The target is the FKBP-type PPIase domain of trigger factor from Borrelia turicatae.

Target sequence: GSIVRVDFVELDDSLSEILTTKRQDFVFTVGESNNYYGFDNDIIGMKKDEEKIVEKNYGMDYKFSELANSFKRLKISLKDIKRRDIP

Starting nanobody, numbered sequentially along the chain: EVQLVESGGGLVQPGGSLRLSCAASGFTFRLSRMGWFRQAPGQEREFVALIDIGAGGTDYEDSAKGRFTISRDNAKNTVYLQMNSLKPEDTGVYFCAAVIRGSSPGTYLLYWGQGTQVTVSS

Computed backbone of the complex, before any changes:
């Protein structure tokens, strides 16, 4: 999968950033998802410099208990995408 | 192509008023949320006001409450920001934003205009 670098932050109902949740320059490989918010699939198809707002409902069984039974709104900004051919 | 074109900025004295306009094209305007954000030199772009789809509800950052009014004209594909009782702290570039439904449920794309300068100075 592609290696991506993203900024992300939770948004309140007025789409204001909840600054305590802001992370910048988060790097991961798409398809190897175990991130806290579970947004791996939501960034598929994004282009560099694109921003997407994703609304997530987390069930009672969600693997990170801080998010269980909650609704979160995330702004995700794709900062970089690199494709690697690995033999 | 989504286009957002802001106008109505300028130089005004403290206590004065300005009305910003944002003409939109390239998407179904009445089905988008529209907003205004501002950016002062050396700072991050900050939320100012948001208006929901249709003739929906509005929201404002704390210092704008009671002074600014966001409105929309769905027939003209235009969103407005009426700014009254302007303060030097309101100085910055004001950007129109459109929040447009993405292809997947619960996803949205965020588009920006080029901005219009507002300067509040004596």
């Amino acid at each position: 999968g592609s290696i991506v670098r993203v900024d992300f932050v939770e948004l309140d109902d007025s789409l204001s950033e909840i600054l305590t949740t802001k992370r910048q320059d988060f790097v991961f490989t798409v398809g190897e998802s175990n991130n806290y918010y579970g947004f791996d699939n939501d960034i598929i198809g994004m282009k560099k410099d694109e921003e997407k707002i994703v609304e997530k409902n987390y069930g009672m069984d969600y693997k990170f208990s801080e998010l269980a039974n909650s609704f979160k709104r995330l702004k995700i900004s794709l900062k970089d995408i690199k494709r690697r051919d690995i033999p | 192509e989504v286009q957002l074109v802001e106008s109505g900025g300028g130089l005004v004295q403290p206590g004065g008023s300005l009305r910003l306009s944002c003409a939109a094209s390239g998407f179904t305007f009445r089905l988008s949320r529209m907003g205004w954000f501002r950016q002062a030199p050396g700072q991050e772009r900050e939320f100012v006001a948001l208006i929901d789809i249709g003739a929906g509800g509005t929201d404002y950052e704390d210092s704008a409450k009671g002074r600014f009014t966001i409105s929309r004209d769905n027939a003209k594909n235009t969103v407005y920001l009426q700014m009254n009782s302007l303060k030097p702290e309101d100085t910055g570039v004001y950007f129109c934003a459109a929040v447009i439904r993405g292809s997947s449920p619960g996803t949205y794309l965020l588009y920006w205009g080029q901005g219009t300068q507002v300067t509040v100075s004596s």

All structures and binding effects described here are computed predictions, and none has been measured.

## Variant 1: L50→G

The starting nanobody is the first baseline, and L50→G removes a side chain from its CDR2. The model cannot place this baseline reliably, so the leucine's contacts are unknown. The calculation disfavors the replacement, and L50 stays. The variant's pose is also uncertain, leaving no contacts to explain the result.

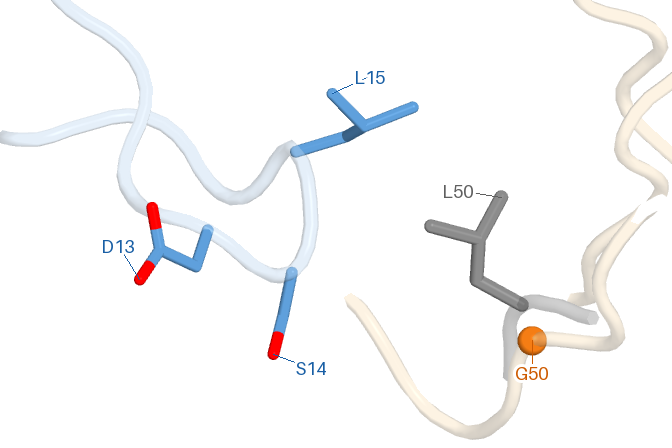
Binder L50→G near target D13, S14 and L15, with the old side chain in gray, the new residue in orange and the target's residues in blue. The close-ups each come from a single predicted structure, whose polar contacts are dashed; the text counts only contacts that most of the models share.

## Variant 2: I100→V

In CDR3, I100→V shortens by one carbon a residue whose contacts are likewise unknown. The modelled interface improves, and this variant becomes the baseline. The nanobody now has a credible pose, yet V100 makes no consistent contact with the target. The benefit may be indirect, perhaps through the shape of the loop.

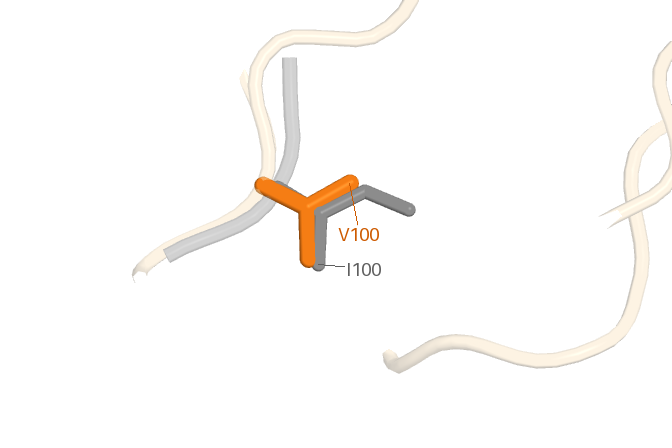
Binder I100→V, with no target residue near enough to draw.

## Variant 3: L109→I

CDR3 residue L109 rests against target E50 and K52, and L109→I moves its branch point closer to the backbone. The calculation has no clear preference, so the baseline keeps leucine. Isoleucine touches the same residues, which suggests that either shape serves at this size.

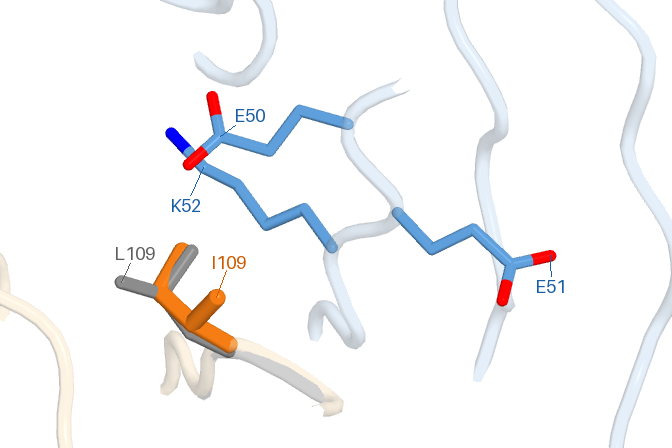
Binder L109→I beside target E50, E51 and K52.

## Variant 4: V99→Y, G106→R, Y108→E

These replacements all fall in CDR3. In the baseline, V99 packs against target I53, and G106 makes a backbone-to-backbone hydrogen bond with target E55. Y108 bonds similarly to target I53 while lying against I53 and E55.

The variant is strongly disfavored and is dropped. It has no reliable pose. Crowding at 99, lost flexibility at 106 or repulsion between binder E108 and target E55 could each contribute.

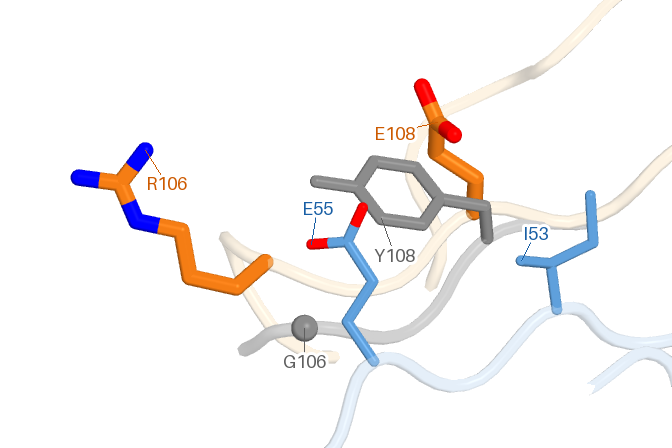
Binder Y108→E and G106→R, laid onto the baseline pose, with target I53 and E55.

## Variant 5: Y108→R

Here Y108→R alone exchanges the ring lying on target I53 and E55 for a flexible, positive side chain. By the model, binding becomes less likely, and tyrosine is retained. The variant cannot be placed with confidence. Any attraction to target E55 apparently fails to make up for the ring's broad packing surface.

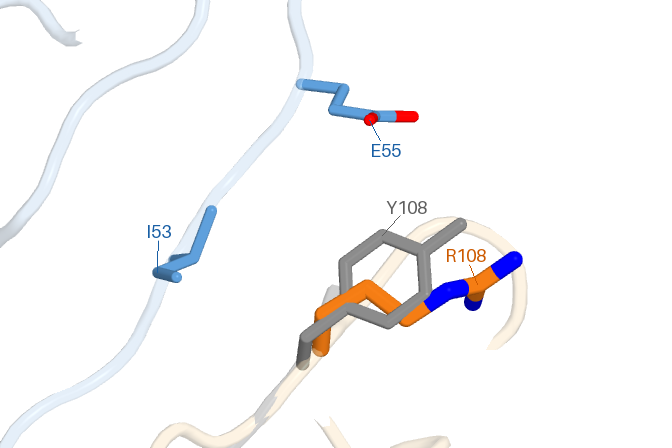
Binder Y108→R, superimposed on the baseline pose, with target I53 and E55.

## Variant 6: G106→A, Y108→I, L110→Q

Binder G106, Y108 and L110 pair their backbones with target E55, I53 and E51, respectively, in the alternating pattern of neighboring β-strands. L110 also packs against E51. With all three replaced, the modelled interface deteriorates sharply, and the baseline stands. No dependable pose remains. Disturbed pairing or lost nonpolar packing is plausible, but no single replacement can be blamed.

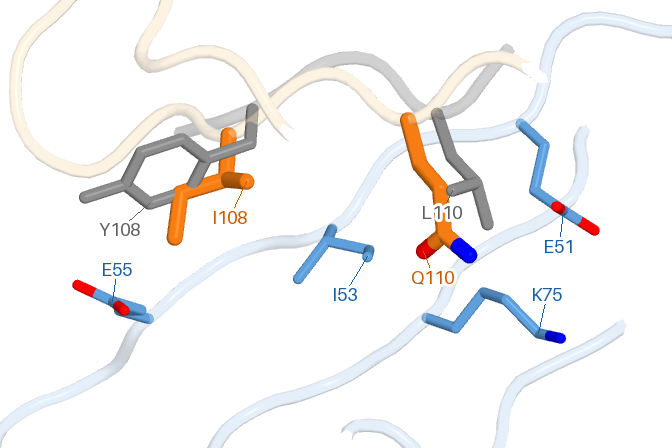
Binder Y108→I and L110→Q with target E51, I53, E55 and K75.

## Variant 7: R33→K

R33→K preserves a positive charge in CDR1, where arginine hydrogen-bonds to the backbone of target D13 and sits near the similarly charged target R73. Predicted binding is essentially unchanged, and R33 stays. Lysine has no persistent target contact, so the lost bond may be minor, or offset by reduced repulsion.

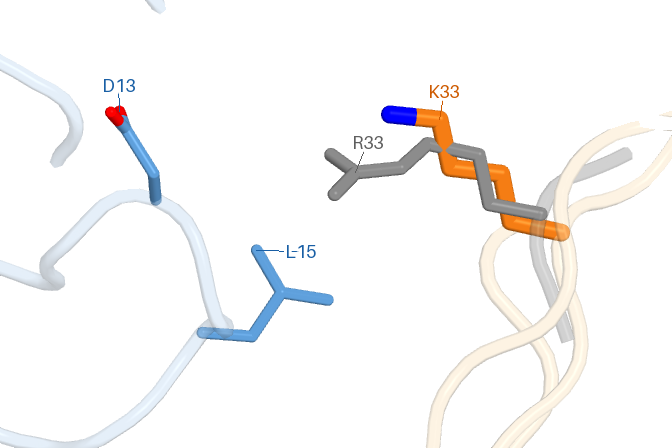
Binder R33→K near target D13 and L15.

## Variant 8: L50→Q

In the current baseline, CDR2 residue L50 packs against S14 and L15 in a target loop. L50→Q puts a polar amide there. The model finds this variant much less likely to bind, and it is set aside. Its pose is unresolved, but covering an amide without supplying hydrogen-bond partners is a likely cost.

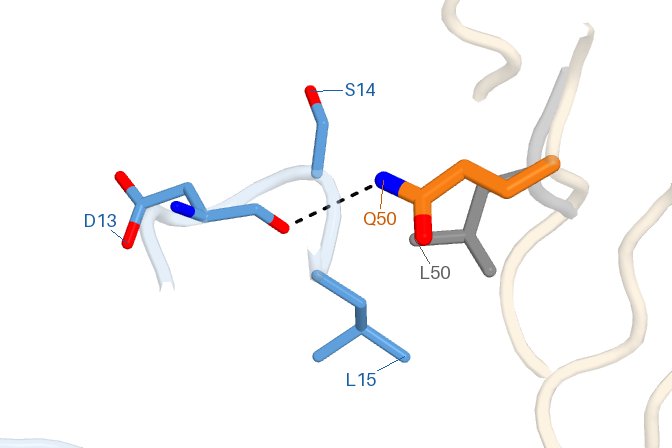
Binder L50→Q beside target D13, S14 and L15.

## Variant 9: L109→W

L109→W places a large aromatic side chain where CDR3's leucine touches target E50 and K52. The calculation strongly favors it, making this the new baseline. Tryptophan keeps those contacts and also reaches target M46. Its broad indole probably covers the methionine together with the nonpolar stems of the charged residues, a span that leucine and isoleucine lack.

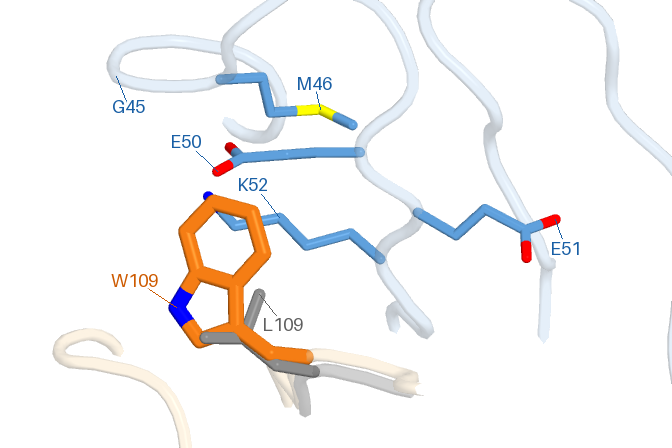
Binder L109→W with target G45, M46, E50, E51 and K52.

## Variant 10: D52→G, I53→E, A55→S

These replacements alter the binder's D52, I53 and A55, CDR2 residues with no stable target contact. The modelled interface improves, and all three are carried forward. The new residues make no stable contact either, so contacts do not explain the gain. A change in loop conformation is possible, and the individual contributions are unknown.

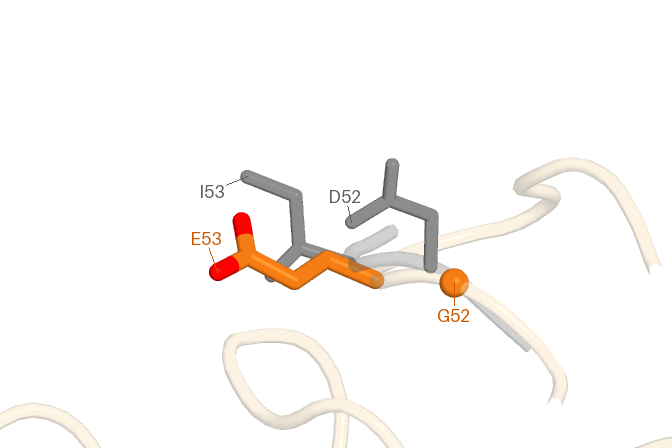
Binder D52→G and I53→E, with no target residue close enough to show.

## Variant 11: Y108→I

Y108→I substitutes a branched aliphatic side chain for the CDR3 ring resting on target I53 and E55. Binding is far less likely by the model, so Y108 remains. The variant has no trustworthy pose. Taken with the arginine result, this suggests that the site needs tyrosine's flat shape and reach, which hydrophobicity alone does not supply.

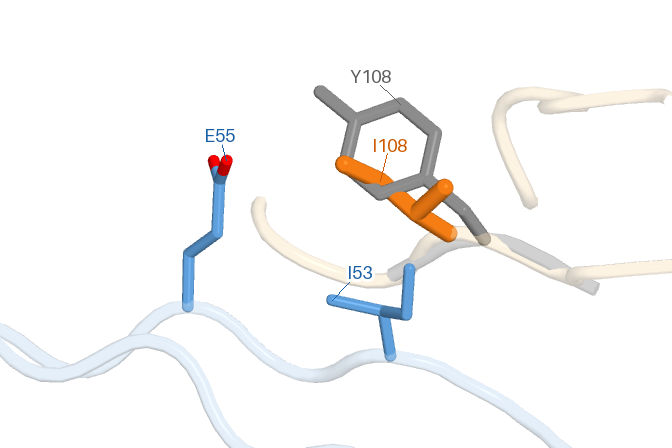
Binder Y108→I beside target I53 and E55.

## Variant 12: D59→E, G106→K, L110→F

Each of these replacements adds size. In CDR2, D59 hydrogen-bonds to target S14. In CDR3, G106 pairs with target E55, while L110 pairs with target E51 and now packs against E51, I53 and K75.

The combination is heavily disfavored and is not kept. Yet all those contacts survive, and K106 adds packing against target E55. The contacts therefore do not explain the loss, although strain from the larger side chains might.

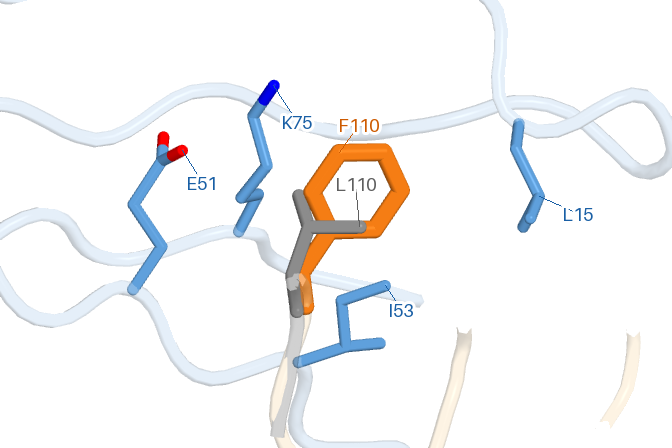
Binder L110→F among target L15, E51, I53 and K75.

## Variant 13: G106→A, T107→L, W109→Y

Before these CDR3 replacements, G106 bonds to the backbone of target E55, T107 only grazes target I53 and V54, and W109 covers target M46, E50 and K52. The modelled interface deteriorates greatly, leaving the baseline in place. The pose becomes uncertain. Tyrosine may cover less surface than tryptophan, but the other replacements could equally disturb the strand.

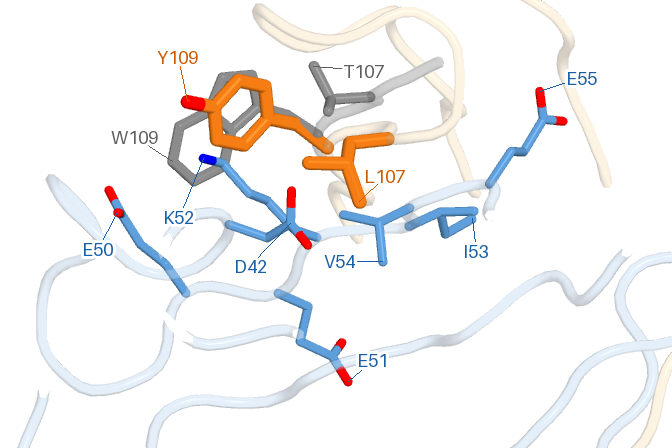
Binder W109→Y and T107→L, laid onto the baseline pose, with target D42 and E50 through E55.

## Variant 14: L110→I

L110→I changes only the branching of the CDR3 side chain that sits against target E51, I53 and K75. The calculation strongly disfavors it, and leucine stays. Isoleucine keeps the backbone bond and the packing on target I53 and K75, but no longer packs against E51. Binder V99 also loses contact with target I53. The same exchange is neutral at 109, so the fit at 110 appears much more sensitive to shape.

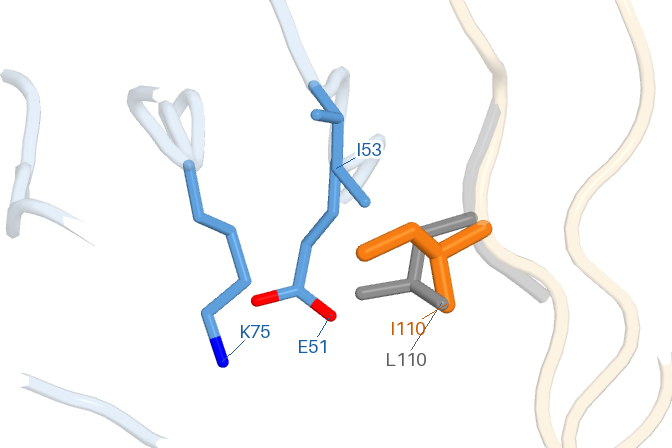
Binder L110→I with target E51, I53 and K75.

## Variant 15: S104→K

S104→K adds a positive charge at a CDR3 position with no lasting target contact. By the model, the variant is about as likely to bind as the baseline, which keeps serine. Lysine does form a salt bridge with target D42. The costs of shedding water and restraining a flexible side chain may cancel that attraction.

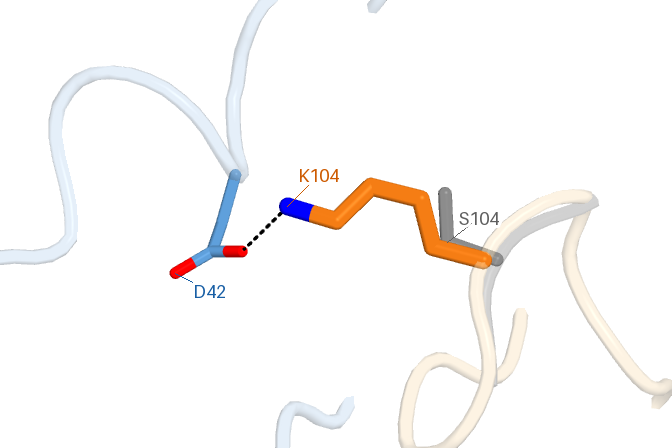
Binder S104→K near target D42.

## Variant 16: G52→Y, E53→I, W109→L

Binder G52 and E53 in CDR2 have no regular target partners, whereas W109 lies on target M46, E50 and K52. Replacing them together makes predicted binding much less likely, and the baseline holds. No convincing pose emerges. Losing tryptophan probably matters, given variant 9, though the CDR2 replacements may contribute too.

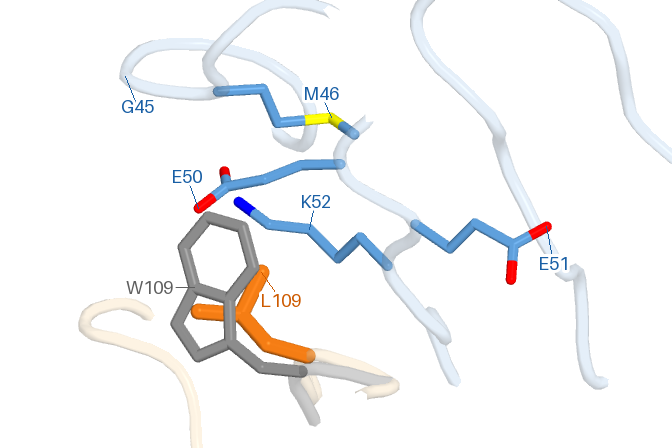
Binder W109→L with target G45, M46, E50, E51 and K52.

## Variant 17: V99→I, Y108→V, L110→T

The CDR3 residues replaced here all pack against target I53, with Y108 also touching target E55, and L110 target E51 and K75. The variant is strongly disfavored and is discarded. The model cannot settle on a pose. Short, β-branched residues at 108 and 110 plausibly fit poorly, as isoleucine seems to at each, while the effect of V99→I cannot be separated.

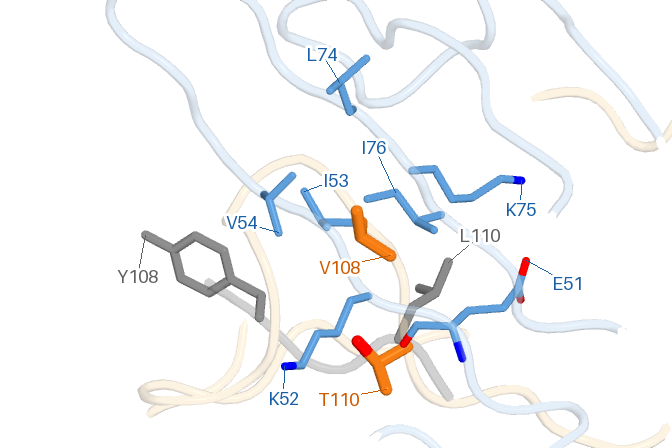
Binder Y108→V and L110→T, overlaid on the baseline pose, with target E51 through V54 and L74 through I76.

## Variant 18: L50→D

L50→D brings a negative charge to the CDR2 position packed against target S14 and L15. The modelled interface deteriorates, so L50 is kept. Aspartate only brushes those residues. Binder R33 gains a hydrogen bond to the backbone of target D13, packs against target L15 and is no longer near target R73, but this evidently does not compensate. Since glycine and glutamine also fare worse, position 50 probably needs nonpolar bulk.

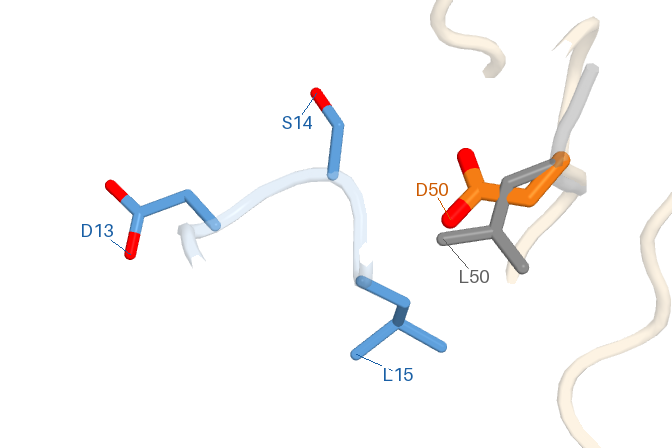
Binder L50→D beside target D13, S14 and L15.

## What the predictions favor

The best design is variant 10, which carries I100→V, L109→W, D52→G, I53→E and A55→S. Its interface is confidently modelled, and the calculation favors it far above the start.

Final sequence: EVQLVESGGGLVQPGGSLRLSCAASGFTFRLSRMGWFRQAPGQEREFVALIGEGSGGTDYEDSAKGRFTISRDNAKNTVYLQMNSLKPEDTGVYFCAAVVRGSSPGTYWLYWGQGTQVTVSS

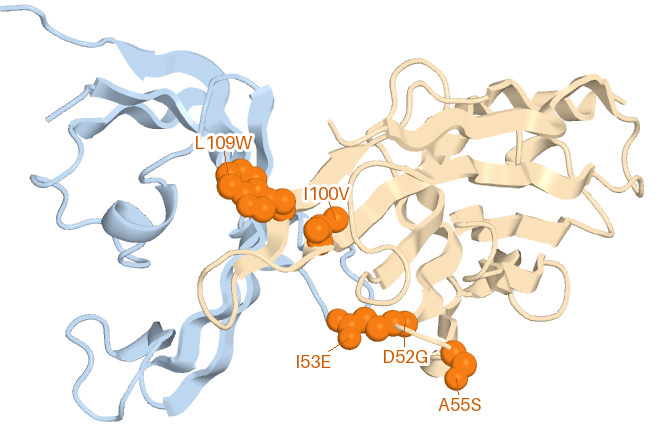
The final complex, with the target pale blue, the binder pale orange and side chains that differ from the start as orange spheres.

The predictions favor a CDR3 that runs along a target strand, with binder G106, Y108 and L110 bonding to the backbones of target E55, I53 and E51. They prefer tyrosine's ring at 108, tryptophan at 109 reaching target M46, and leucine's particular branching at 110. Binder V99 adds packing on target I53. Keeping V99 and G106 small is prudent, although neither is tested alone.

A second patch centers on nonpolar binder L50 against target S14 and L15, with binder F47 packing on S14 and binder D59 hydrogen-bonding to it. In the framework, E44 forms a salt bridge with target K22 despite lying near target E17, and W112 hydrogen-bonds to target E51. The importance of these framework contacts is untested.

The calculations argue against removing the side chain at binder position 50 or making it polar, losing the ring at 108, and β-branching at 110. An added salt bridge from 104 brings no clear gain. Although this target surface is rich in charged residues, the model mainly favors closely fitting nonpolar and aromatic side chains around a paired backbone.